The target was an anti-sigma factor antagonist from an unclassified Streptomyces, possibly one domain of the full protein: MAKKETKGTDQAVQAGLLSVVTTVDAGIRVVSPTGEIDQQTSEPLRQALDATAPPGPRVVADMSGVSFMDSTGINILIAAHRDLAEAGGWLRLAAPTGPVLHTIRLVGIDTVIDCHDTLRQALNT

The starting binder was a 78-residue miniprotein: SDEEIKEEAKILIRLLRGGGLEEDAKKHLYQTVKDNPEALLRFASFLAEGGELKRKIRKLLNDAEEYWKEEEKKEKKQ

Here is the predicted structure of the unmutated complex.
């Protein structure tokens, strides 16, 4: 794996113990948080999931790098699901694991937001 | 298993701390409680040793029951 450093602005946004990278795959926004989601760290995630952001309201949140999520994260995901649907798109979750997956199942988020085991699956529905 | 129940209890404590769930998120949690009450009753019985979590789980169960009672009243008036 090649190590790459660039001088230019990238799509990563960081707040405390959370880093959020946004990429685009065939018109789908792939939002990839890494770290912990809580009240202090969550604003970059909220912004990356904004229904009006380019390229459009089709979003996959890749949860594979999220090690912790509390009620703030749940609230953000549900609000994003509603807002993206109202904008004519959707939100899908990819690869939540460990305690994050347990939290999603405990609240029942997986009954309203499509959850997939891998990023590839979420992109190819 | 008892270990899975402990894990879920820790997650629930975290959900009930910090700012709390907003109403849309609470509705989903209340639905999960309604659909799976045996799992949450096992939480309460397992955590009788931990008073604070027991109180929070009991409050959650009471809040979910009140929520569904109010929803039934709305449906019957239609």
């Amino acid at each position: 794996m090649a190590k790459k450093e660039t001088k230019g602005t990238d799509q990563a946004v960081q707040a405390g113990l959370l880093s959020v990278v946004t990429t685009v795959d065939a018109g789908i926004r792939v939002v990839s948080p890494t770290g912990e989601i809580d009240q202090q760290t969550s604003e970059p995630l909220r912004q990356a999931l904004d229904a009006t952001a380019p390229p459009g309201p089709r979003v996959v949140a890749d949860m594979s790098g999220v090690s912790f999520m509390d009620s703030t994260g749940i609230n953000i995901l549900i609000a994003a699901h509603r807002d993206l649907a109202e904008a004519g798109g959707w939100l899908r979750l990819a690869a939540p694991t460990g305690p994050v997956l347990h939290t999603i199942r405990l609240v029942g988020i997986d009954t309203v937001i499509d959850c997939h085991d891998t990023l590839r699956q979420a992109l190819n529905t | 298993s008892d270990e899975e129940i402990k894990e879920e209890a820790k997650i629930l404590i975290r959900l009930l701390r910090g700012g709390g769930l907003e109403e849309d998120a609470k509705k989903h949690l209340y639905q999960t409680v309604k659909d799976n009450p045996e799992a949450l009753l096992r939480f309460a019985s397992f955590l009788a040793e931990g008073g604070e979590l027991k109180r929070k789980i009991r409050k959650l169960l009471n809040d979910a029951e009140e929520y569904w009672k109010e929803e039934e009243k709305k449906e019957k008036k239609q």

The site lay mainly on helices of the target, one stretch running from Ser71 to Arg82 and another from Pro99 to Val112, with loop residues such as Glu36, Phe68 and Asp70 nearby. It offered nonpolar side chains, including Ile74, Ile78, Leu106 and Val107, alongside hydrogen-bonding and charged groups. The binder met it with its first two helices and the loop between them.

All structures and outcomes described here were computed, and none was measured. Every replacement was made in the binder, and each design was compared with the parent sequence, the best one found up to that point.

## Design 1: positions 15, 22 and 24

Leu15Ile, Glu22Asp and Asp24Phe were introduced together. Leu15 had rested against target Ser71, Thr103 and Val107. Glu22 had held target Asn75 through contact and a backbone hydrogen bond, and Asp24 had formed a salt bridge with target Arg82.

Predicted binding was about unchanged, and the parent sequence was kept. Asp22 took over the salt bridge, Phe24 reached target Val112, and Ile15 traded Val107 for Ile74. Binder His28 and Leu29 lost their packing against Val112 and Val107, respectively, so gains and losses may have cancelled.

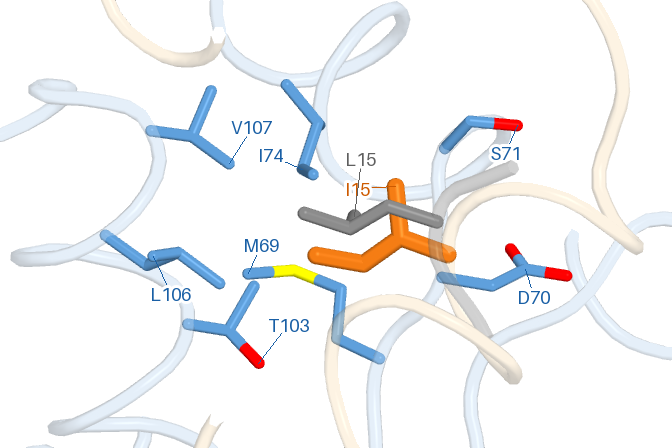
Leu15Ile is shown near target Ser71, Ile74, Thr103 and Val107, with the old side chain gray, the new one orange and target residues blue. Throughout, dashed lines are the polar contacts of just the one model drawn; only those that persist from model to model count as bonds in the text.

## Design 2: positions 11, 20, 28 and 32

This design combined Ile11Leu, Gly20Pro, His28Asn and Thr32His. Ile11 had touched target His102, Thr103 and Leu106, and the Gly20 backbone had hydrogen-bonded to Ser71 and Asn75. His28 had lain against target Ile78 and Val112, while Thr32 bonded to the Val107 backbone.

In the model, the binder appeared far better at binding, and this became the parent sequence. Asn28 now supplied the bond to the Val107 backbone, His32 covered Leu106, and Leu11 met target Pro99 and His102. Pro20 kept the Asn75 bond and may have stiffened the loop. Binder Arg14 also gained a salt bridge with target Glu36. No single replacement could be credited.

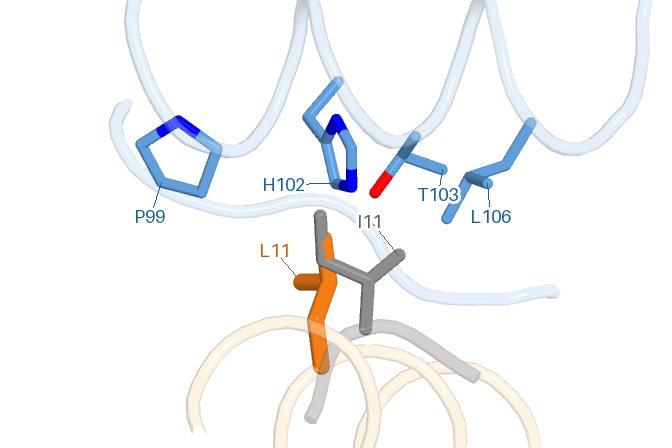
Ile11Leu is shown near target Pro99, His102, Thr103 and Leu106.

## Design 3: positions 11, 14, 24 and 25

The replacements were Leu11Gln, Arg14Gln, Asp24Ser and Ala25Gln. Leu11 had contacted target Pro99 and His102, Arg14 had engaged Glu36 and Phe68, and Ala25 had sat against Val107. Asp24 now had no lasting partner.

The variant was predicted to bind more loosely than the parent sequence and was set aside. Gln11 hydrogen-bonded to His102 but left Pro99, Gln25 extended to target Ile78 and Ile109, and Ser24 stayed free. Neutral Gln14 could not keep the Glu36 salt bridge, a loss the new contacts perhaps failed to offset.

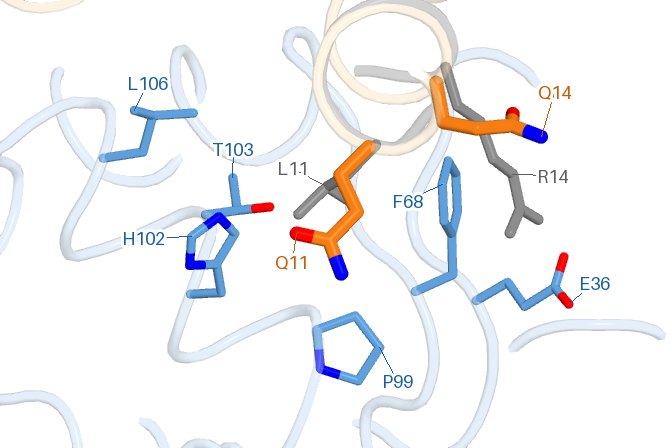
Leu11Gln and Arg14Gln are shown near target Glu36, Phe68, Pro99 and His102.

## Design 4: position 22

Glu22Asp was tested alone. In this parent sequence, Glu22 had contacted target Asn75 and Ile78 and formed a salt bridge with Arg82.

The replacement produced a loss in predicted binding and was not kept. Asp22 held Asn75 but lost Ile78 and Arg82. Aspartate is one methylene shorter than glutamate and apparently fell short here. Since it had reached Arg82 in design 1, its reach probably depended on its neighbors.

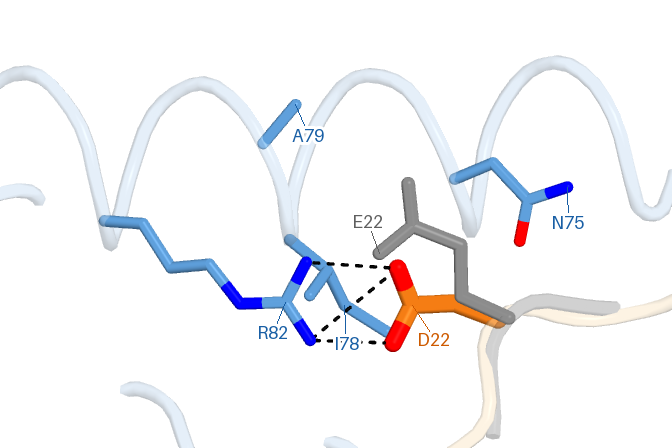
Glu22Asp is shown near target Asn75, Ile78 and Arg82.

## Design 5: position 21

Leu21Phe changed a loop residue that had nestled against target Ser71 and Ile74.

With phenylalanine in place, predicted binding was much worse, and leucine was retained. The binder could not be placed reliably, so no new contacts could be read. A broad, rigid ring may suit this spot less well than the branched leucine side chain.

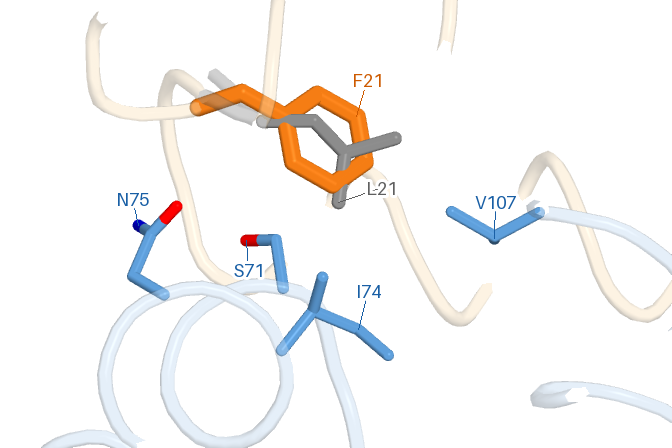
Leu21Phe is shown near target Ser71, Ile74, Asn75 and Val107.

## Design 6: positions 14, 24 and 25

Arg14Asp was combined with Asp24Tyr and Ala25Tyr. Arg14 had paired with target Glu36 and lain against Phe68, Ala25 had touched Val107, and Asp24 had been unengaged.

The variant was dropped, with far weaker predicted binding, and the model gave no dependable arrangement for the complex. Asp14 would bring a negative charge toward Glu36, and Tyr25 would need much more room than alanine. Either could have contributed.

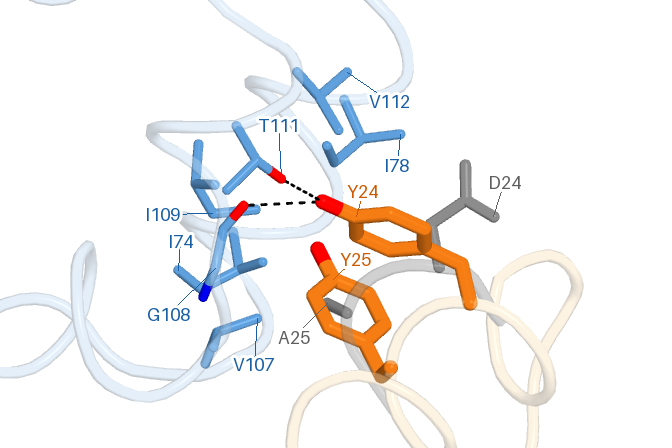
Ala25Tyr and Asp24Tyr are shown near target Ile78, Val107, Gly108 and Val112.

## Design 7: position 15

Leu15Ile was tested alone. Leu15 had contacted target Asp70, Ser71 and Thr103, with its backbone hydrogen-bonded to Ser71.

Predicted binding improved, and Ile15 entered the parent sequence. It kept the Ser71 bonding and the Thr103 contact but no longer pressed against Asp70 or Ser71. With no new partner, the contacts did not explain the gain. Isoleucine, which branches closer to the backbone, may simply have fitted better.

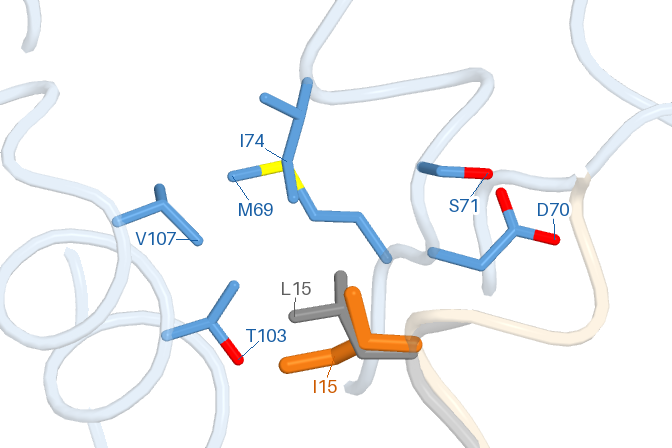
Leu15Ile is shown near target Asp70, Ser71 and Thr103.

## Design 8: positions 22, 24 and 46

Glu22Asp and Asp24Phe were joined by Phe46Arg. Glu22 had engaged target Asn75, Ile78 and Arg82, Asp24 had only grazed Val107, and Phe46, in the third helix, had no regular target partner.

The modelled binder appeared better at binding, and all three replacements were carried forward. Asp22 preserved the glutamate's contacts, unlike in design 4, and Arg46 stayed out of the interface. Phe24 lay against target Gly108 and Val112. Covering this nonpolar patch with a ring plausibly helped, although that replacement was not isolated.

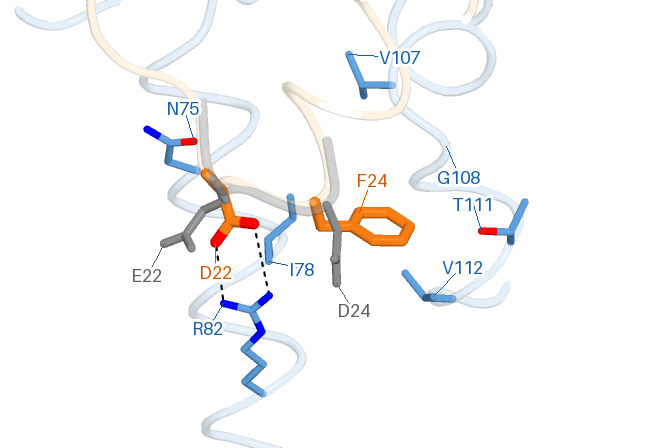
Glu22Asp and Asp24Phe are shown near target Ile78, Arg82, Gly108 and Val112.

## Design 9: positions 17, 49 and 62

Arg17Glu, Glu49Asp and Asn62Glu altered residues in the first helix, a later loop and the fourth helix. None had made persistent contact with the target.

The variant was predicted to bind more tightly and became the parent sequence. The new residues also made no lasting contact, and binder Asn28 lost its contact with target Gly108. The interface therefore offered no explanation, though the binder's more negative charge might have played a part.

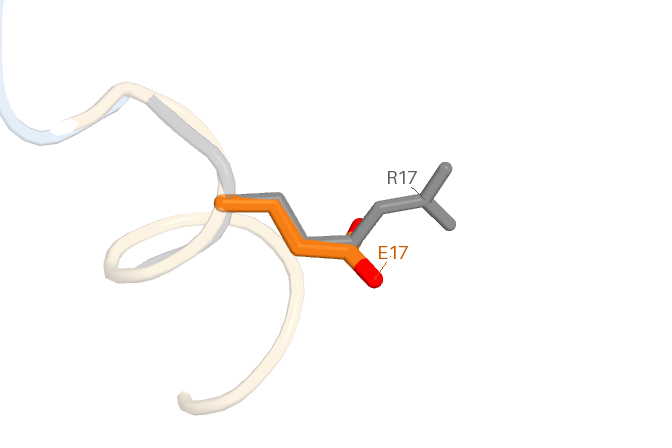
Arg17Glu is shown, with no target residue close enough to be drawn.

## Design 10: positions 20, 21 and 24

This design carried Pro20Ala, Leu21Phe and Phe24Ile. The Pro20 backbone had bonded to target Asn75, Leu21 had touched Ser71 and Ile74, and Phe24 had covered Gly108 and Val112.

Together they produced a large loss in predicted binding and were discarded. The binder's position was too uncertain to assign contacts. Leu21Phe had been damaging alone and may have sufficed, so little could be concluded about the other two.

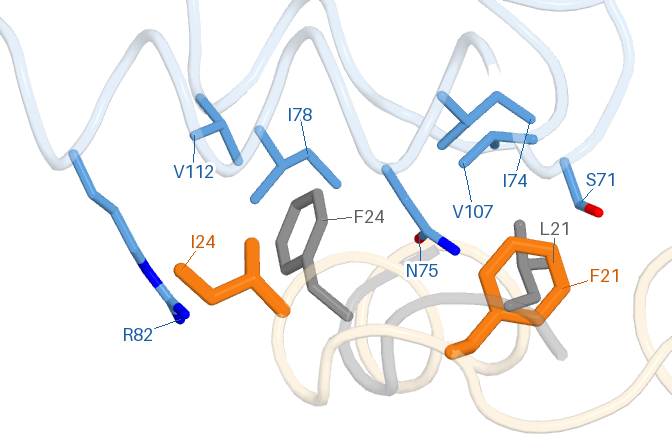
Phe24Ile and Leu21Phe are shown near target Ser71, Ile74, Ile78 and Val112.

## Design 11: positions 14, 22 and 28

The replacements were Arg14His, Asp22Tyr and Asn28Gly. Arg14 and Asp22 had formed salt bridges with target Glu36 and Arg82, respectively, and Asn28 had hydrogen-bonded to the Val107 backbone.

With these in place, the binder was expected to bind far worse, and the parent sequence stood. His14 kept target Phe68 and Tyr22 reached Ala79, but the salt bridges were gone. Gly28 lost the hydrogen bond, and binder Ala25 and Leu29 came away from Val107. Removing these polar anchors together probably loosened the interface.

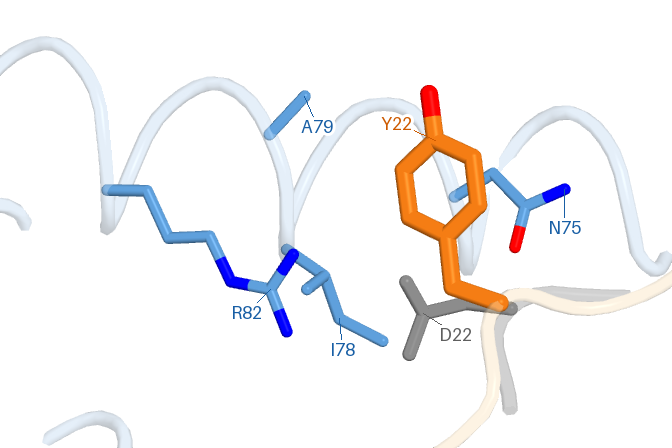
Asp22Tyr is shown near target Asn75, Ile78, Ala79 and Arg82.

## Design 12: positions 15, 25 and 28

Ile15Ala, Ala25Gly and Asn28Gln were made together. Ile15 had engaged target Ser71 and Thr103, while Ala25 and Asn28 had both met Val107.

The variant was rejected for much poorer predicted binding, and no trustworthy complex emerged. The smaller residues at 15 and 25 would remove nonpolar surface, glycine tends to destabilize helices, and the longer glutamine might misplace the amide that bonded to Val107. These effects could not be separated.

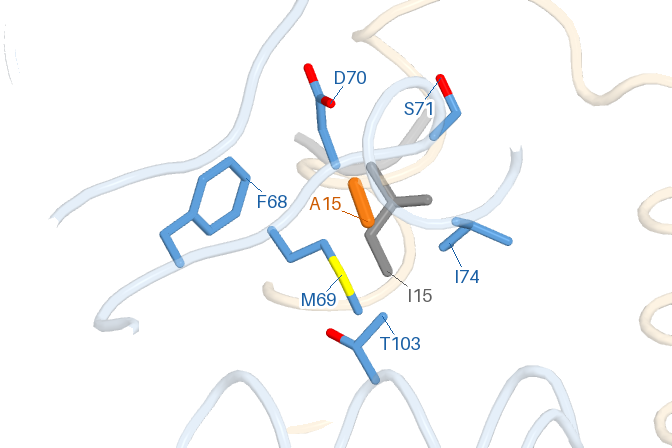
Ile15Ala is shown near target Asp70, Ser71, Ile74 and Thr103.

## Design 13: positions 14, 21 and 29

Arg14Tyr was combined with Leu21Pro and Leu29Phe. Arg14 had contacted target Glu36 and Phe68, Leu21 had contacted Ser71 and Ile74, and Leu29 had rested on Val107.

Predicted binding fell sharply, and the parent sequence was kept. The model could not settle on a placement. Tyrosine would forfeit the salt bridge, a second consecutive proline might distort the loop, and phenylalanine might crowd Val107.

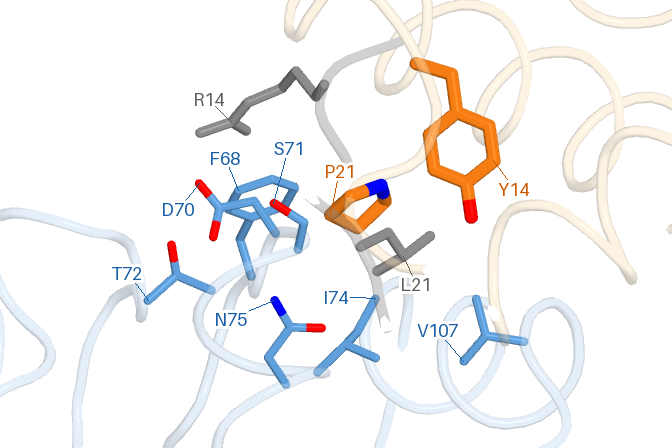
Arg14Tyr and Leu21Pro are shown near target Phe68, Ser71 and Ile74, with the variant laid onto the parent sequence's pose.

## Design 14: positions 21, 22 and 24

This design contained Leu21Phe, Asp22Gln and Phe24Tyr. Leu21 had touched target Ser71 and Ile74, Asp22 had engaged Asn75, Ile78 and Arg82, and Phe24 had covered Gly108 and Val112.

The modelled binder appeared far worse at binding and was not pursued. This time Phe21 was seen against leucine's former partners, so the ring could be accommodated, though perhaps poorly. Gln22 lost the Arg82 salt bridge, and Tyr24 shifted from Gly108 to Ile78. The missing charge probably added to the cost of Phe21.

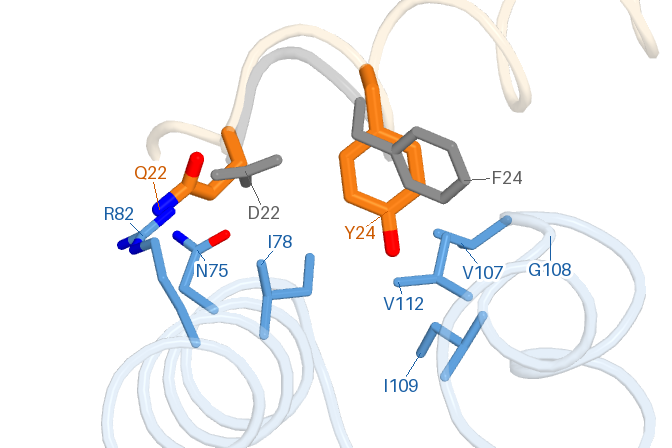
Phe24Tyr and Asp22Gln are shown near target Ile78, Arg82, Gly108 and Val112.

## Design 15: positions 15, 22 and 28

Ile15Leu and Asp22Glu restored starting residues and were combined with Asn28Glu. Ile15 had engaged target Ser71 and Thr103, Asp22 had paired with Arg82, and Asn28 had bonded to the Val107 backbone.

The variant was predicted to bind much more loosely and was set aside. Leu15 touched target Asp70 again, and Glu22 kept the salt bridge. Glu28 still met Val107 but lost the hydrogen bond, probably because a carboxylate cannot donate one to a backbone carbonyl. Reversing the gain of design 7 may also have contributed.

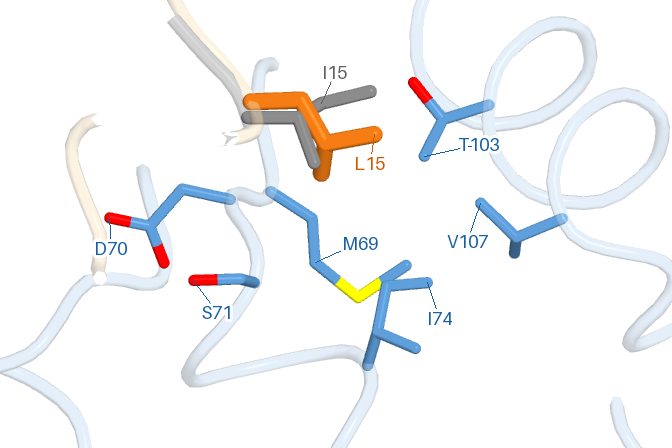
Ile15Leu is shown near target Asp70, Ser71 and Thr103.

## Design 16: positions 8, 12, 15 and 25

The replacements were Glu8Gln, Leu12His, Ile15Met and Ala25Ile. Glu8 had brushed target His102 and Leu106, Leu12 had rested on Leu106, Ile15 had engaged Ser71 and Thr103, and Ala25 had faced Val107.

They produced a steep loss in predicted binding, and none was kept. No reliable contacts could be assigned. A polar histidine against Leu106 and added bulk against Val107 were both plausible causes.

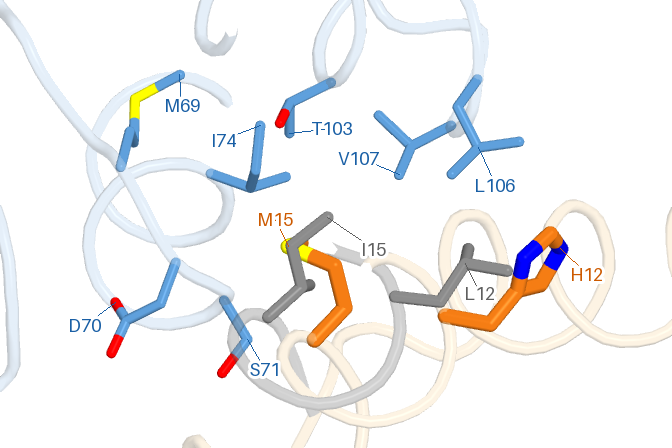
Ile15Met and Leu12His are shown near target Ser71, Thr103, Leu106 and Val107.

## Design 17: position 22

Asp22Met changed the residue that had bonded to target Asn75 through its backbone, touched Ile78 and paired with Arg82.

With methionine in place, the binder was expected to bind worse, and aspartate was retained. Met22 kept Asn75 and Ile78 but could form no salt bridge, while binder Phe24 moved from target Gly108 to Ile78. As in design 4, the decline accompanied separation from Arg82, suggesting that nonpolar contact was an inadequate substitute for the charge pair.

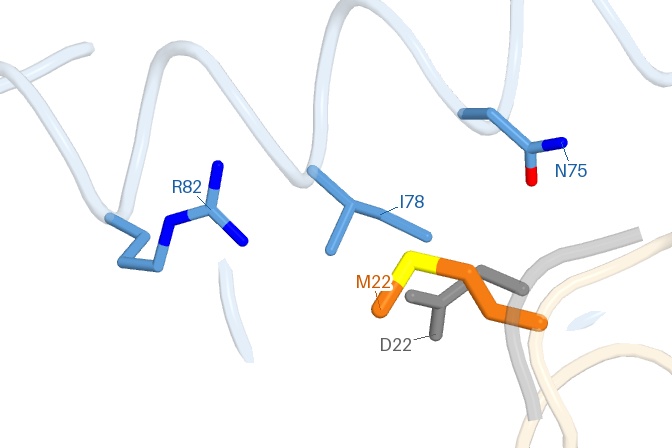
Asp22Met is shown near target Asn75, Ile78 and Arg82.

## Design 18: position 25

Ala25Gln enlarged a small residue in the second helix that had sat against target Val107.

The variant was dropped, its predicted binding far weaker. Gln25 still touched Val107, but binder Asp22 lost its hold on target Asn75, Ile78 and Arg82. The longer side chain may have displaced the neighboring loop. Design 3 had carried the same replacement with a milder loss, so the cost apparently varied with the surrounding sequence.

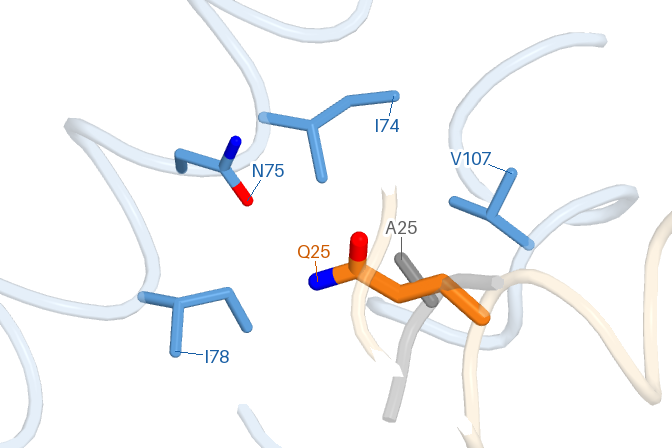
Ala25Gln is shown near target Ile74, Asn75, Ile78 and Val107.

## Design 19: position 28

Asn28Leu exchanged an amide for a nonpolar side chain of similar size. Asn28 had lain against target Val107 and hydrogen-bonded to its backbone.

Predicted binding was greatly reduced, and the parent sequence was kept. Leu28 touched target Val107 and Gly108 but could not make the hydrogen bond. Binder Ala25 and Leu29 lost Val107, and Phe24 lost Gly108. The asparagine's bond therefore seemed to position the second helix so that its neighbors could pack.

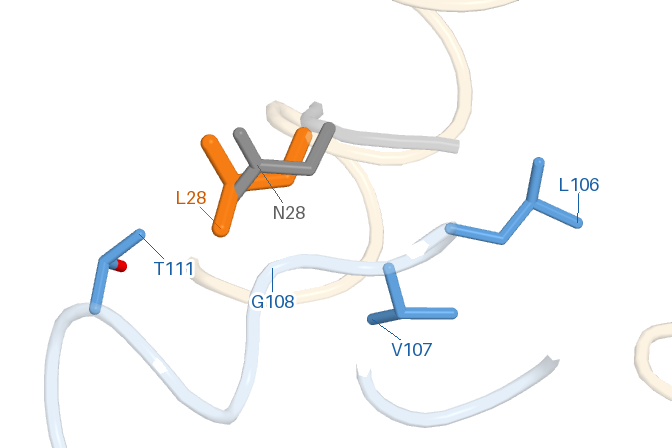
Asn28Leu is shown near target Leu106, Val107 and Gly108.

## What the predictions favored

Design 9 was the best overall, with a confidently modelled interface and far better predicted binding than the starting binder. It accumulated the replacements of designs 2, 7, 8 and 9: SDEEIKEEAKLLIRILEGGPLDEFAKKNLYQHVKDNPEALLRFASRLADGGELKRKIRKLLEDAEEYWKEEEKKEKKQ

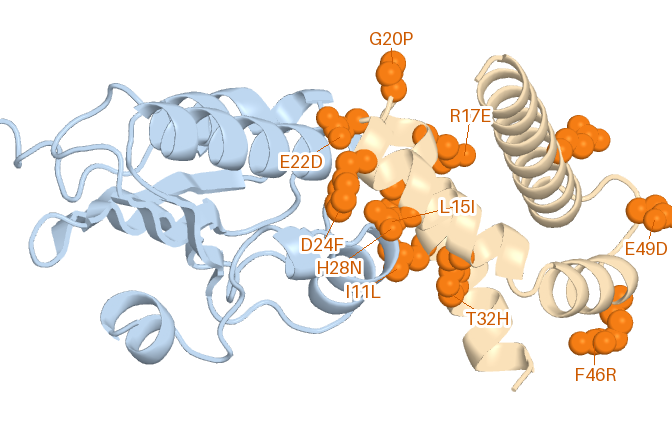
The final complex is shown with the target pale blue, the binder pale orange and side chains that differ from the start as orange spheres.

In the first helix, the predictions favored isoleucine over leucine at binder position 15, against target Thr103. The best design also placed Leu11 against target Phe68 and His102, Leu12 against Leu106, and Arg14 beside Glu36, although these positions were never varied singly. The backbone from binder position 18 to 22 hydrogen-bonded to target Ser71, Thr72 and Asn75. Within that stretch, the models preferred leucine at 21 and an acidic residue at 22, provided it reached target Arg82.

In the second helix, they favored a small alanine at 25 and a hydrogen-bonding asparagine at 28, both facing target Val107 alongside binder Leu29. Binder Pro20, Phe24 and His32 arrived in favorable combinations, with less certain individual contributions. The predictions argued against an aromatic ring at 21, loss of charge at 22, added bulk at 25, and any residue at 28 that gave up the hydrogen bond to the target's Val107 backbone.